Nanobody variants against a RelE/ParE family toxin

The target is a type II toxin-antitoxin system RelE/ParE family toxin from Actinomycetes.

Target sequence: MSDQSYRIEVSGSAMRALSRLPEKMADAVLRFLDGPLTENPMRVTKPLGAELDSMRSGYVGIAYRVLVRIDEDKRVVQVMRIAHRADAYRPF

Starting nanobody, numbered sequentially along the chain: EVQLAESGGGLVEPGGSLRLSCAASGRDVSRLTLGWGRQAPGKQRELVATILKNGFELYVDSVKGRFTISRDNAKNTVYLQMNSLKPEDTAVYYCNALNGGGSGGPGLSWGQGTQVTVSS

All structures and binding effects here are computed rather than measured, and may be mistaken.

1. Replacing Leu52 with Tyr, Phe56 with Tyr and Tyr59 with Thr, all in the nanobody's CDR2, makes predicted binding much weaker. Originally, Leu52 rests against target Asp34, Phe56 lies on target Arg7, and Tyr59 grazes target Met15. The variant cannot be placed reliably, so its contacts offer no explanation.

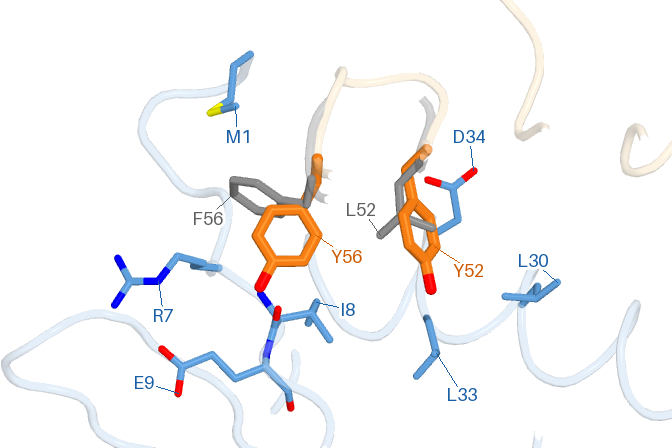
Leu52 to Tyr and Phe56 to Tyr, overlaid on the earlier pose near target Arg7, Ile8 and Asp34, with old side chains gray, new ones orange and target residues blue. Only one of the repeated predictions is pictured each time, with dashes for its possible hydrogen bonds; the description keeps to bonds found in a majority of the models.

2. Pro106 to Gly, in CDR3, leaves predicted binding about the same. Proline only brushes target Asp27 and Arg31, and glycine still brushes Asp27, so the ring seems to contribute little. The starting design stays.

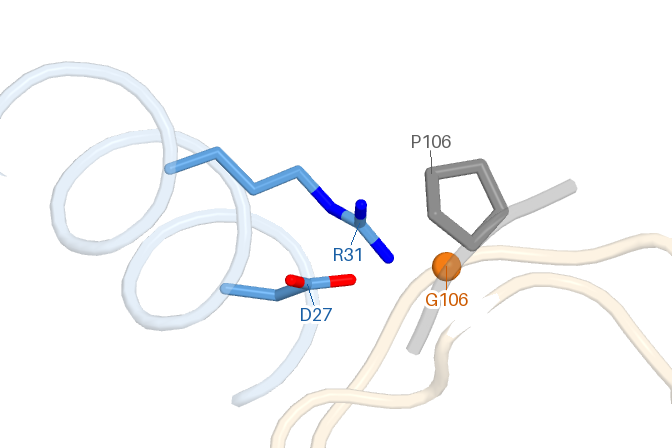
Pro106 to Gly, with target Asp27 and Arg31.

3. Leu98 to Phe, also in CDR3, is expected to reduce affinity. Leucine nestles against Asp27, Leu30 and Arg31 on a target helix. A rigid aromatic ring may fit that surface poorly, though the variant's pose is too uncertain to tell.

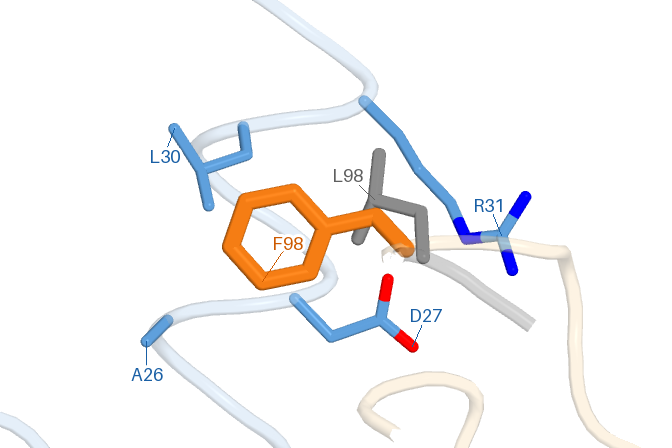
Leu98 to Phe, overlaid on the earlier pose near target Asp27, Leu30 and Arg31.

4. With Phe56 to Asp alone, predicted binding is much stronger. Aspartate keeps the contact with target Arg7, reaches Ile8 and hydrogen bonds to the Ile8 backbone. This target strand probably suits a small hydrogen-bond acceptor, with a negative charge complementing Arg7. The variant becomes the best design so far.

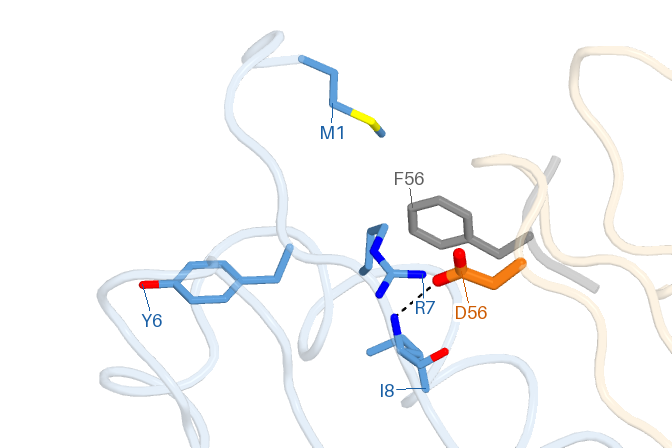
Phe56 to Asp, with target Tyr6, Arg7 and Ile8.

5. Predicted binding is weaker with Leu108 to Pro in CDR3. Leucine's light touch on target Asp27 disappears, and Asp27 also loses its contact with binder Leu98 and its hydrogen bond to the Gly107 backbone. Proline restricts the backbone and may reshape the loop, a cost that new contacts elsewhere apparently do not offset.

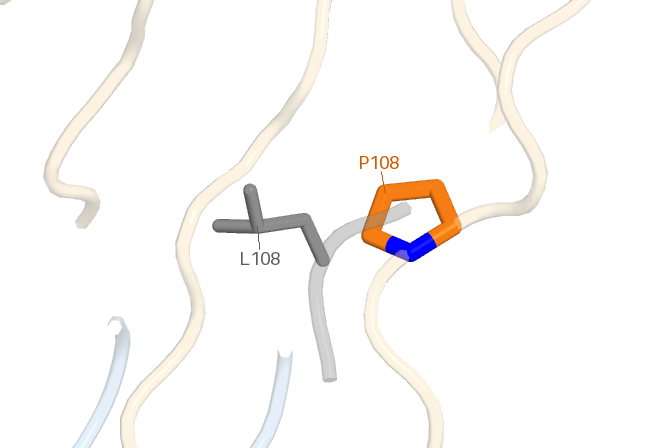
Leu108 to Pro, with the old binder overlaid on the new pose and no target residue near enough to draw.

6. Leu108 to Ile is expected to enhance affinity. Where leucine merely skims target Asp27, isoleucine sits against both Glu23 and Asp27. Branching closer to the backbone probably brings its carbons nearer this helix. Although binder Lys53 loses its salt bridge to target Asp34, Ile108 joins Asp56 in the best design so far.

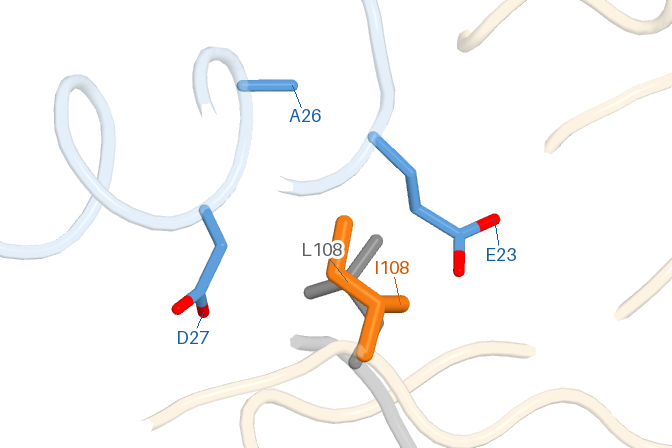
Leu108 to Ile, with target Glu23, Ala26 and Asp27.

7. Asp56 to Arg, Tyr59 to Glu and Ile108 to Leu together are expected to reduce affinity greatly. No dependable pose emerges. In the best design so far, Asp56 forms a salt bridge with target Arg7, which an arginine would likely repel. Undoing Ile108 probably costs something too, while the effect of Glu59 is unknown.

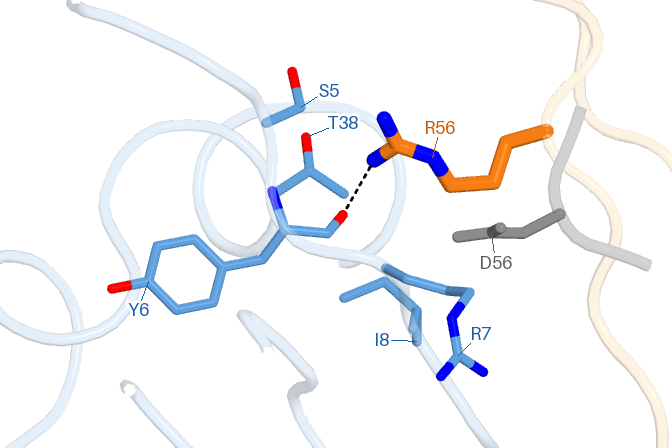
Asp56 to Arg, with target Tyr6, Arg7 and Ile8.

8. For Thr50 to Ser in CDR2, with Leu98 to Phe and Gly107 to Ser, predicted binding is far weaker. Phe98 shifts from target Leu30 and Arg31 to Ala26, Asp27 and Leu30, and the binder's Asn99 backbone loses its hydrogen bond to Arg31. Ser107 lacks glycine's backbone bond to target Asp27, while position 50 stays marginal. The CDR3 loop seems less well anchored.

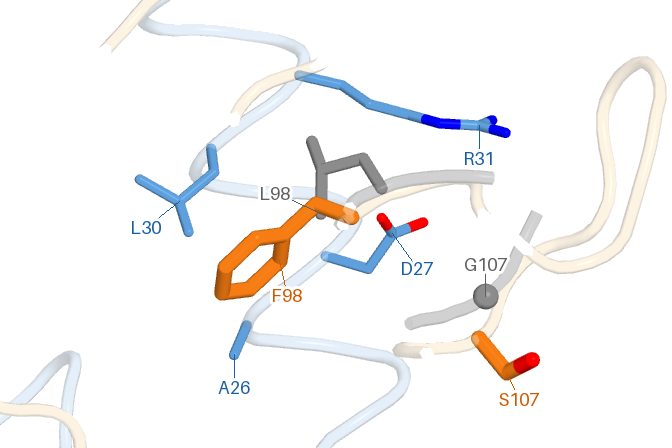
Leu98 to Phe and Gly107 to Ser, with target Ala26, Asp27, Leu30 and Arg31.

9. Thr33 to Arg in CDR1, combined with Leu98 to Trp and Asn99 to Tyr, is expected to reduce affinity sharply. Arg33 trades threonine's hydrogen bond to target Asp34 for a salt bridge. However, positions 98 and 99 both let go of target Arg31, and framework Arg45 loses its salt bridge to target Glu23. So much added bulk may unseat the nanobody.

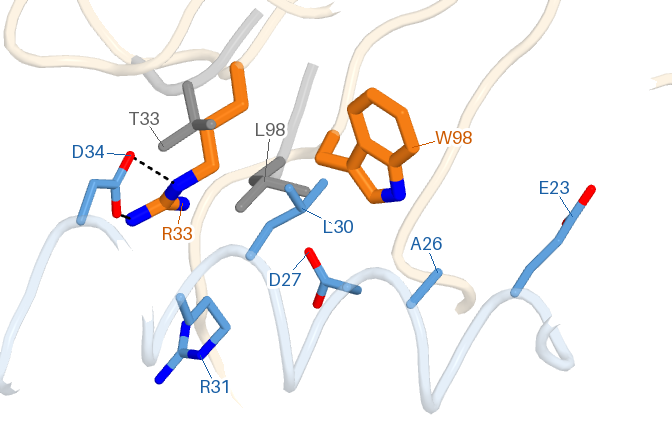
Thr33 to Arg and Leu98 to Trp, with target Asp27, Leu30, Arg31 and Asp34.

10. On its own, Leu98 to Ile makes predicted binding weaker. Isoleucine contacts target Asp27 and Leu30 instead of Leu30 and Arg31. Binder Asn99 still meets Arg31 but loses its backbone bond, and binder Asn54 loses its bond to the target Tyr6 backbone. Side-chain shape seems to matter here even at constant size.

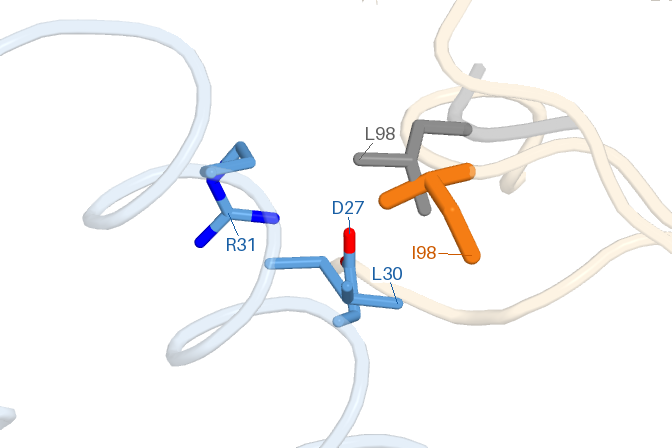
Leu98 to Ile, with target Asp27, Leu30 and Arg31.

11. Gly101 to Pro, in CDR3, has no appreciable effect on expected affinity. Neither residue makes lasting contact with the target, which may be why the stiffer backbone is tolerated. Gly101 stays.

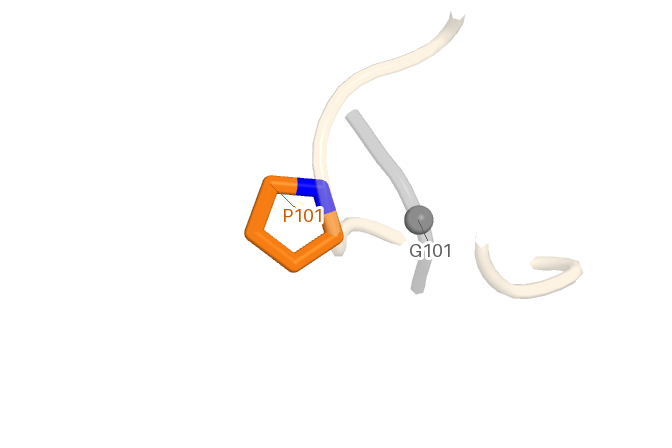
Gly101 to Pro, with the old binder overlaid on the new pose and no target residue within drawing range.

12. Predicted binding is weaker when Thr33 to Ile, Leu98 to Trp and Gly100 to Pro come together. Ile33 lies against target Leu30 and Asp34 but cannot keep threonine's hydrogen bond, and Pro100 stays clear of the target. Trp98 moves toward target Ala26 and Asp27, and the Asn99 backbone again releases target Arg31, making the large ring a plausible cause.

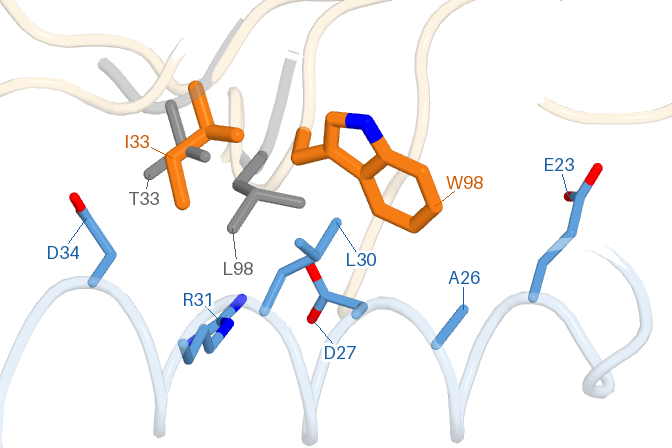
Thr33 to Ile and Leu98 to Trp, with target Ala26, Asp27, Leu30 and Asp34.

13. Leu98 to Gly is expected to reduce affinity substantially. Without a side chain, position 98 no longer covers target Leu30 and Arg31, and the binder's Asn99 backbone bonds to target Asp27 instead of Arg31. Taken with the larger replacements, this suggests a site that needs filling by a medium-sized hydrophobic group.

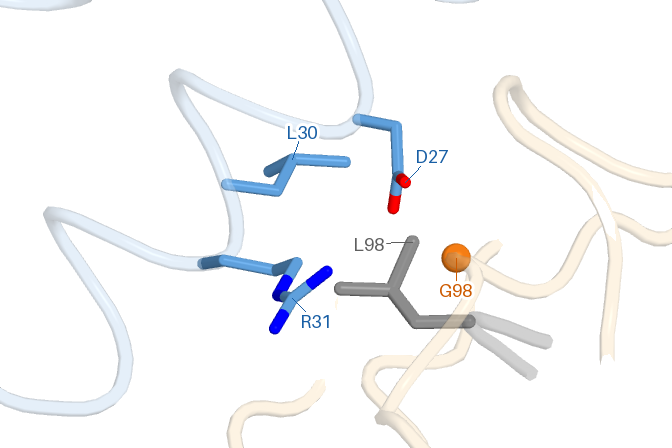
Leu98 to Gly, with target Asp27, Leu30 and Arg31.

14. With Asp28 to Ser in CDR1, Thr33 to Ile and Gly100 to Pro, predicted binding is stronger. Ile33 exchanges a hydrogen bond for broader contact across target Leu30, Arg31 and Asp34, and binder Lys53 regains its salt bridge to Asp34. Pro100 just reaches Arg31, and position 28 remains off the interface. The added packing may outweigh lost bonds at binder Arg45 and Asn54, though no replacement is tested alone. All three carry forward.

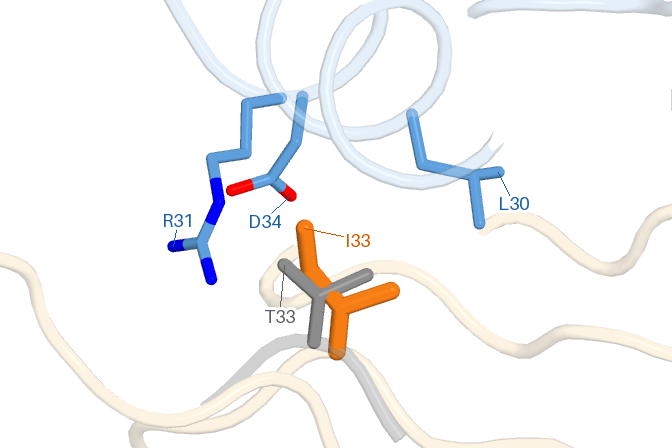
Thr33 to Ile, with target Leu30, Arg31 and Asp34.

15. Lys53 to Arg, Leu98 to Ile and Gly105 to Arg are jointly expected to enhance affinity. Arg53 preserves lysine's contacts with target Asp34, and Arg105 only skims target Arg31. Unlike in variant 10, Ile98 holds both target Leu30 and Arg31, so its fit seems to depend on its surroundings. The bonds from binder Arg45 and Asn54 return, and framework Leu47 gains a backbone hydrogen bond with target Ser19. Credit cannot be divided among the replacements, and all enter the best design so far.

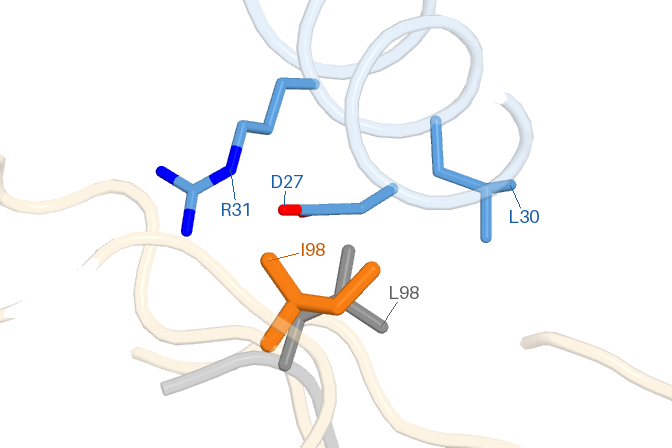
Leu98 to Ile, with target Asp27, Leu30 and Arg31.

16. Arg53 to Gln, Asn54 to Leu and Asp56 to Asn, all in CDR2, leave predicted binding much weaker. Gln53 cannot form the salt bridge to target Asp34. Leu54 meets target Thr38 instead of bonding to the Tyr6 backbone. Asn56 keeps the bond to target Ile8 but leaves Arg7. The loss of charge and hydrogen bonding together probably explains the drop.

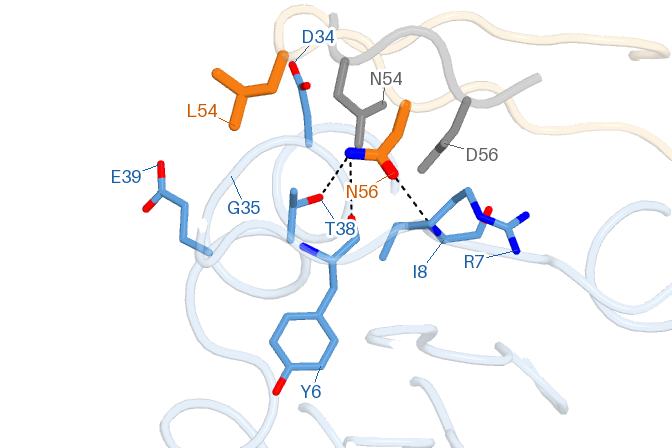
Asn54 to Leu and Asp56 to Asn, with target Tyr6, Arg7, Ile8 and Thr38.

17. The combination of Arg53 to Ala, Ile98 to Arg and Pro106 to Tyr is expected to reduce affinity. Ala53 retains only the backbone bond to target Asp34, and Tyr106 makes no lasting contact. Arg98 gains a salt bridge to target Asp27 but leaves Arg31. The new charge pair apparently does not repay the losses.

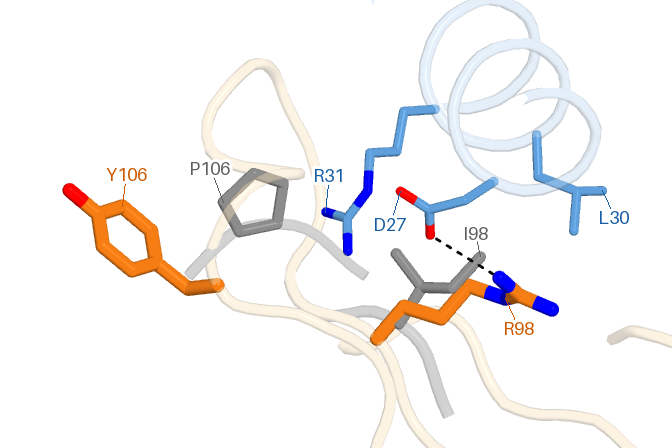
Ile98 to Arg and Pro106 to Tyr, with target Asp27, Leu30 and Arg31.

The best design overall is variant 15, with far stronger predicted binding than the start. It carries Ser28, Ile33, Arg53, Asp56, Ile98, Pro100, Arg105 and Ile108.

Final sequence: EVQLAESGGGLVEPGGSLRLSCAASGRSVSRLILGWGRQAPGKQRELVATILRNGDELYVDSVKGRFTISRDNAKNTVYLQMNSLKPEDTAVYYCNAINPGGSGRPGISWGQGTQVTVSS

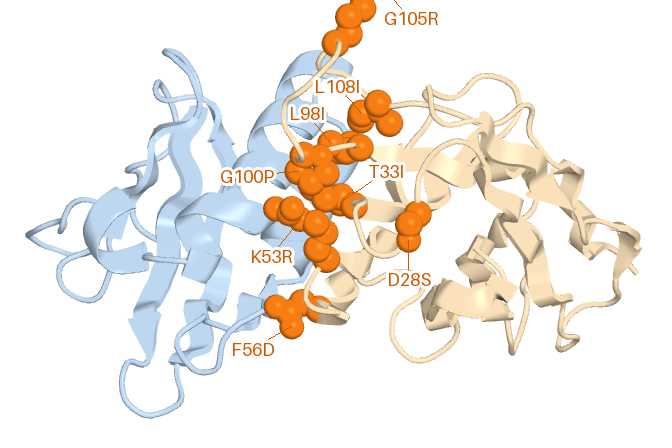
The whole final complex, with the target pale blue, the nanobody pale orange and the replaced side chains as orange spheres.

The predictions favor aliphatic side chains along the target helix from Glu23 to Asp34: isoleucine at binder position 108, leucine or, depending on context, isoleucine at 98, and possibly isoleucine at 33. Backbone bonds from binder Asn99 and Gly107 to target Arg31 and Asp27 accompany this packing. In CDR2, the predictions favor aspartate at 56 beside target Arg7 and Ile8, and less directly asparagine at 54 and a positive residue at 53 facing target Asp34.

The rest of the modelled interface is untested. It includes salt bridges from framework Arg45, Glu46 and Asp61 to target Glu23, Arg20 and Arg16 respectively, Trp110 against target Glu23, and Leu58 and Val60 over target Met15.

The predictions argue against glycine or aromatic rings at binder position 98, proline at 108, and combinations that remove the CDR2 charges or reverse the one at 56.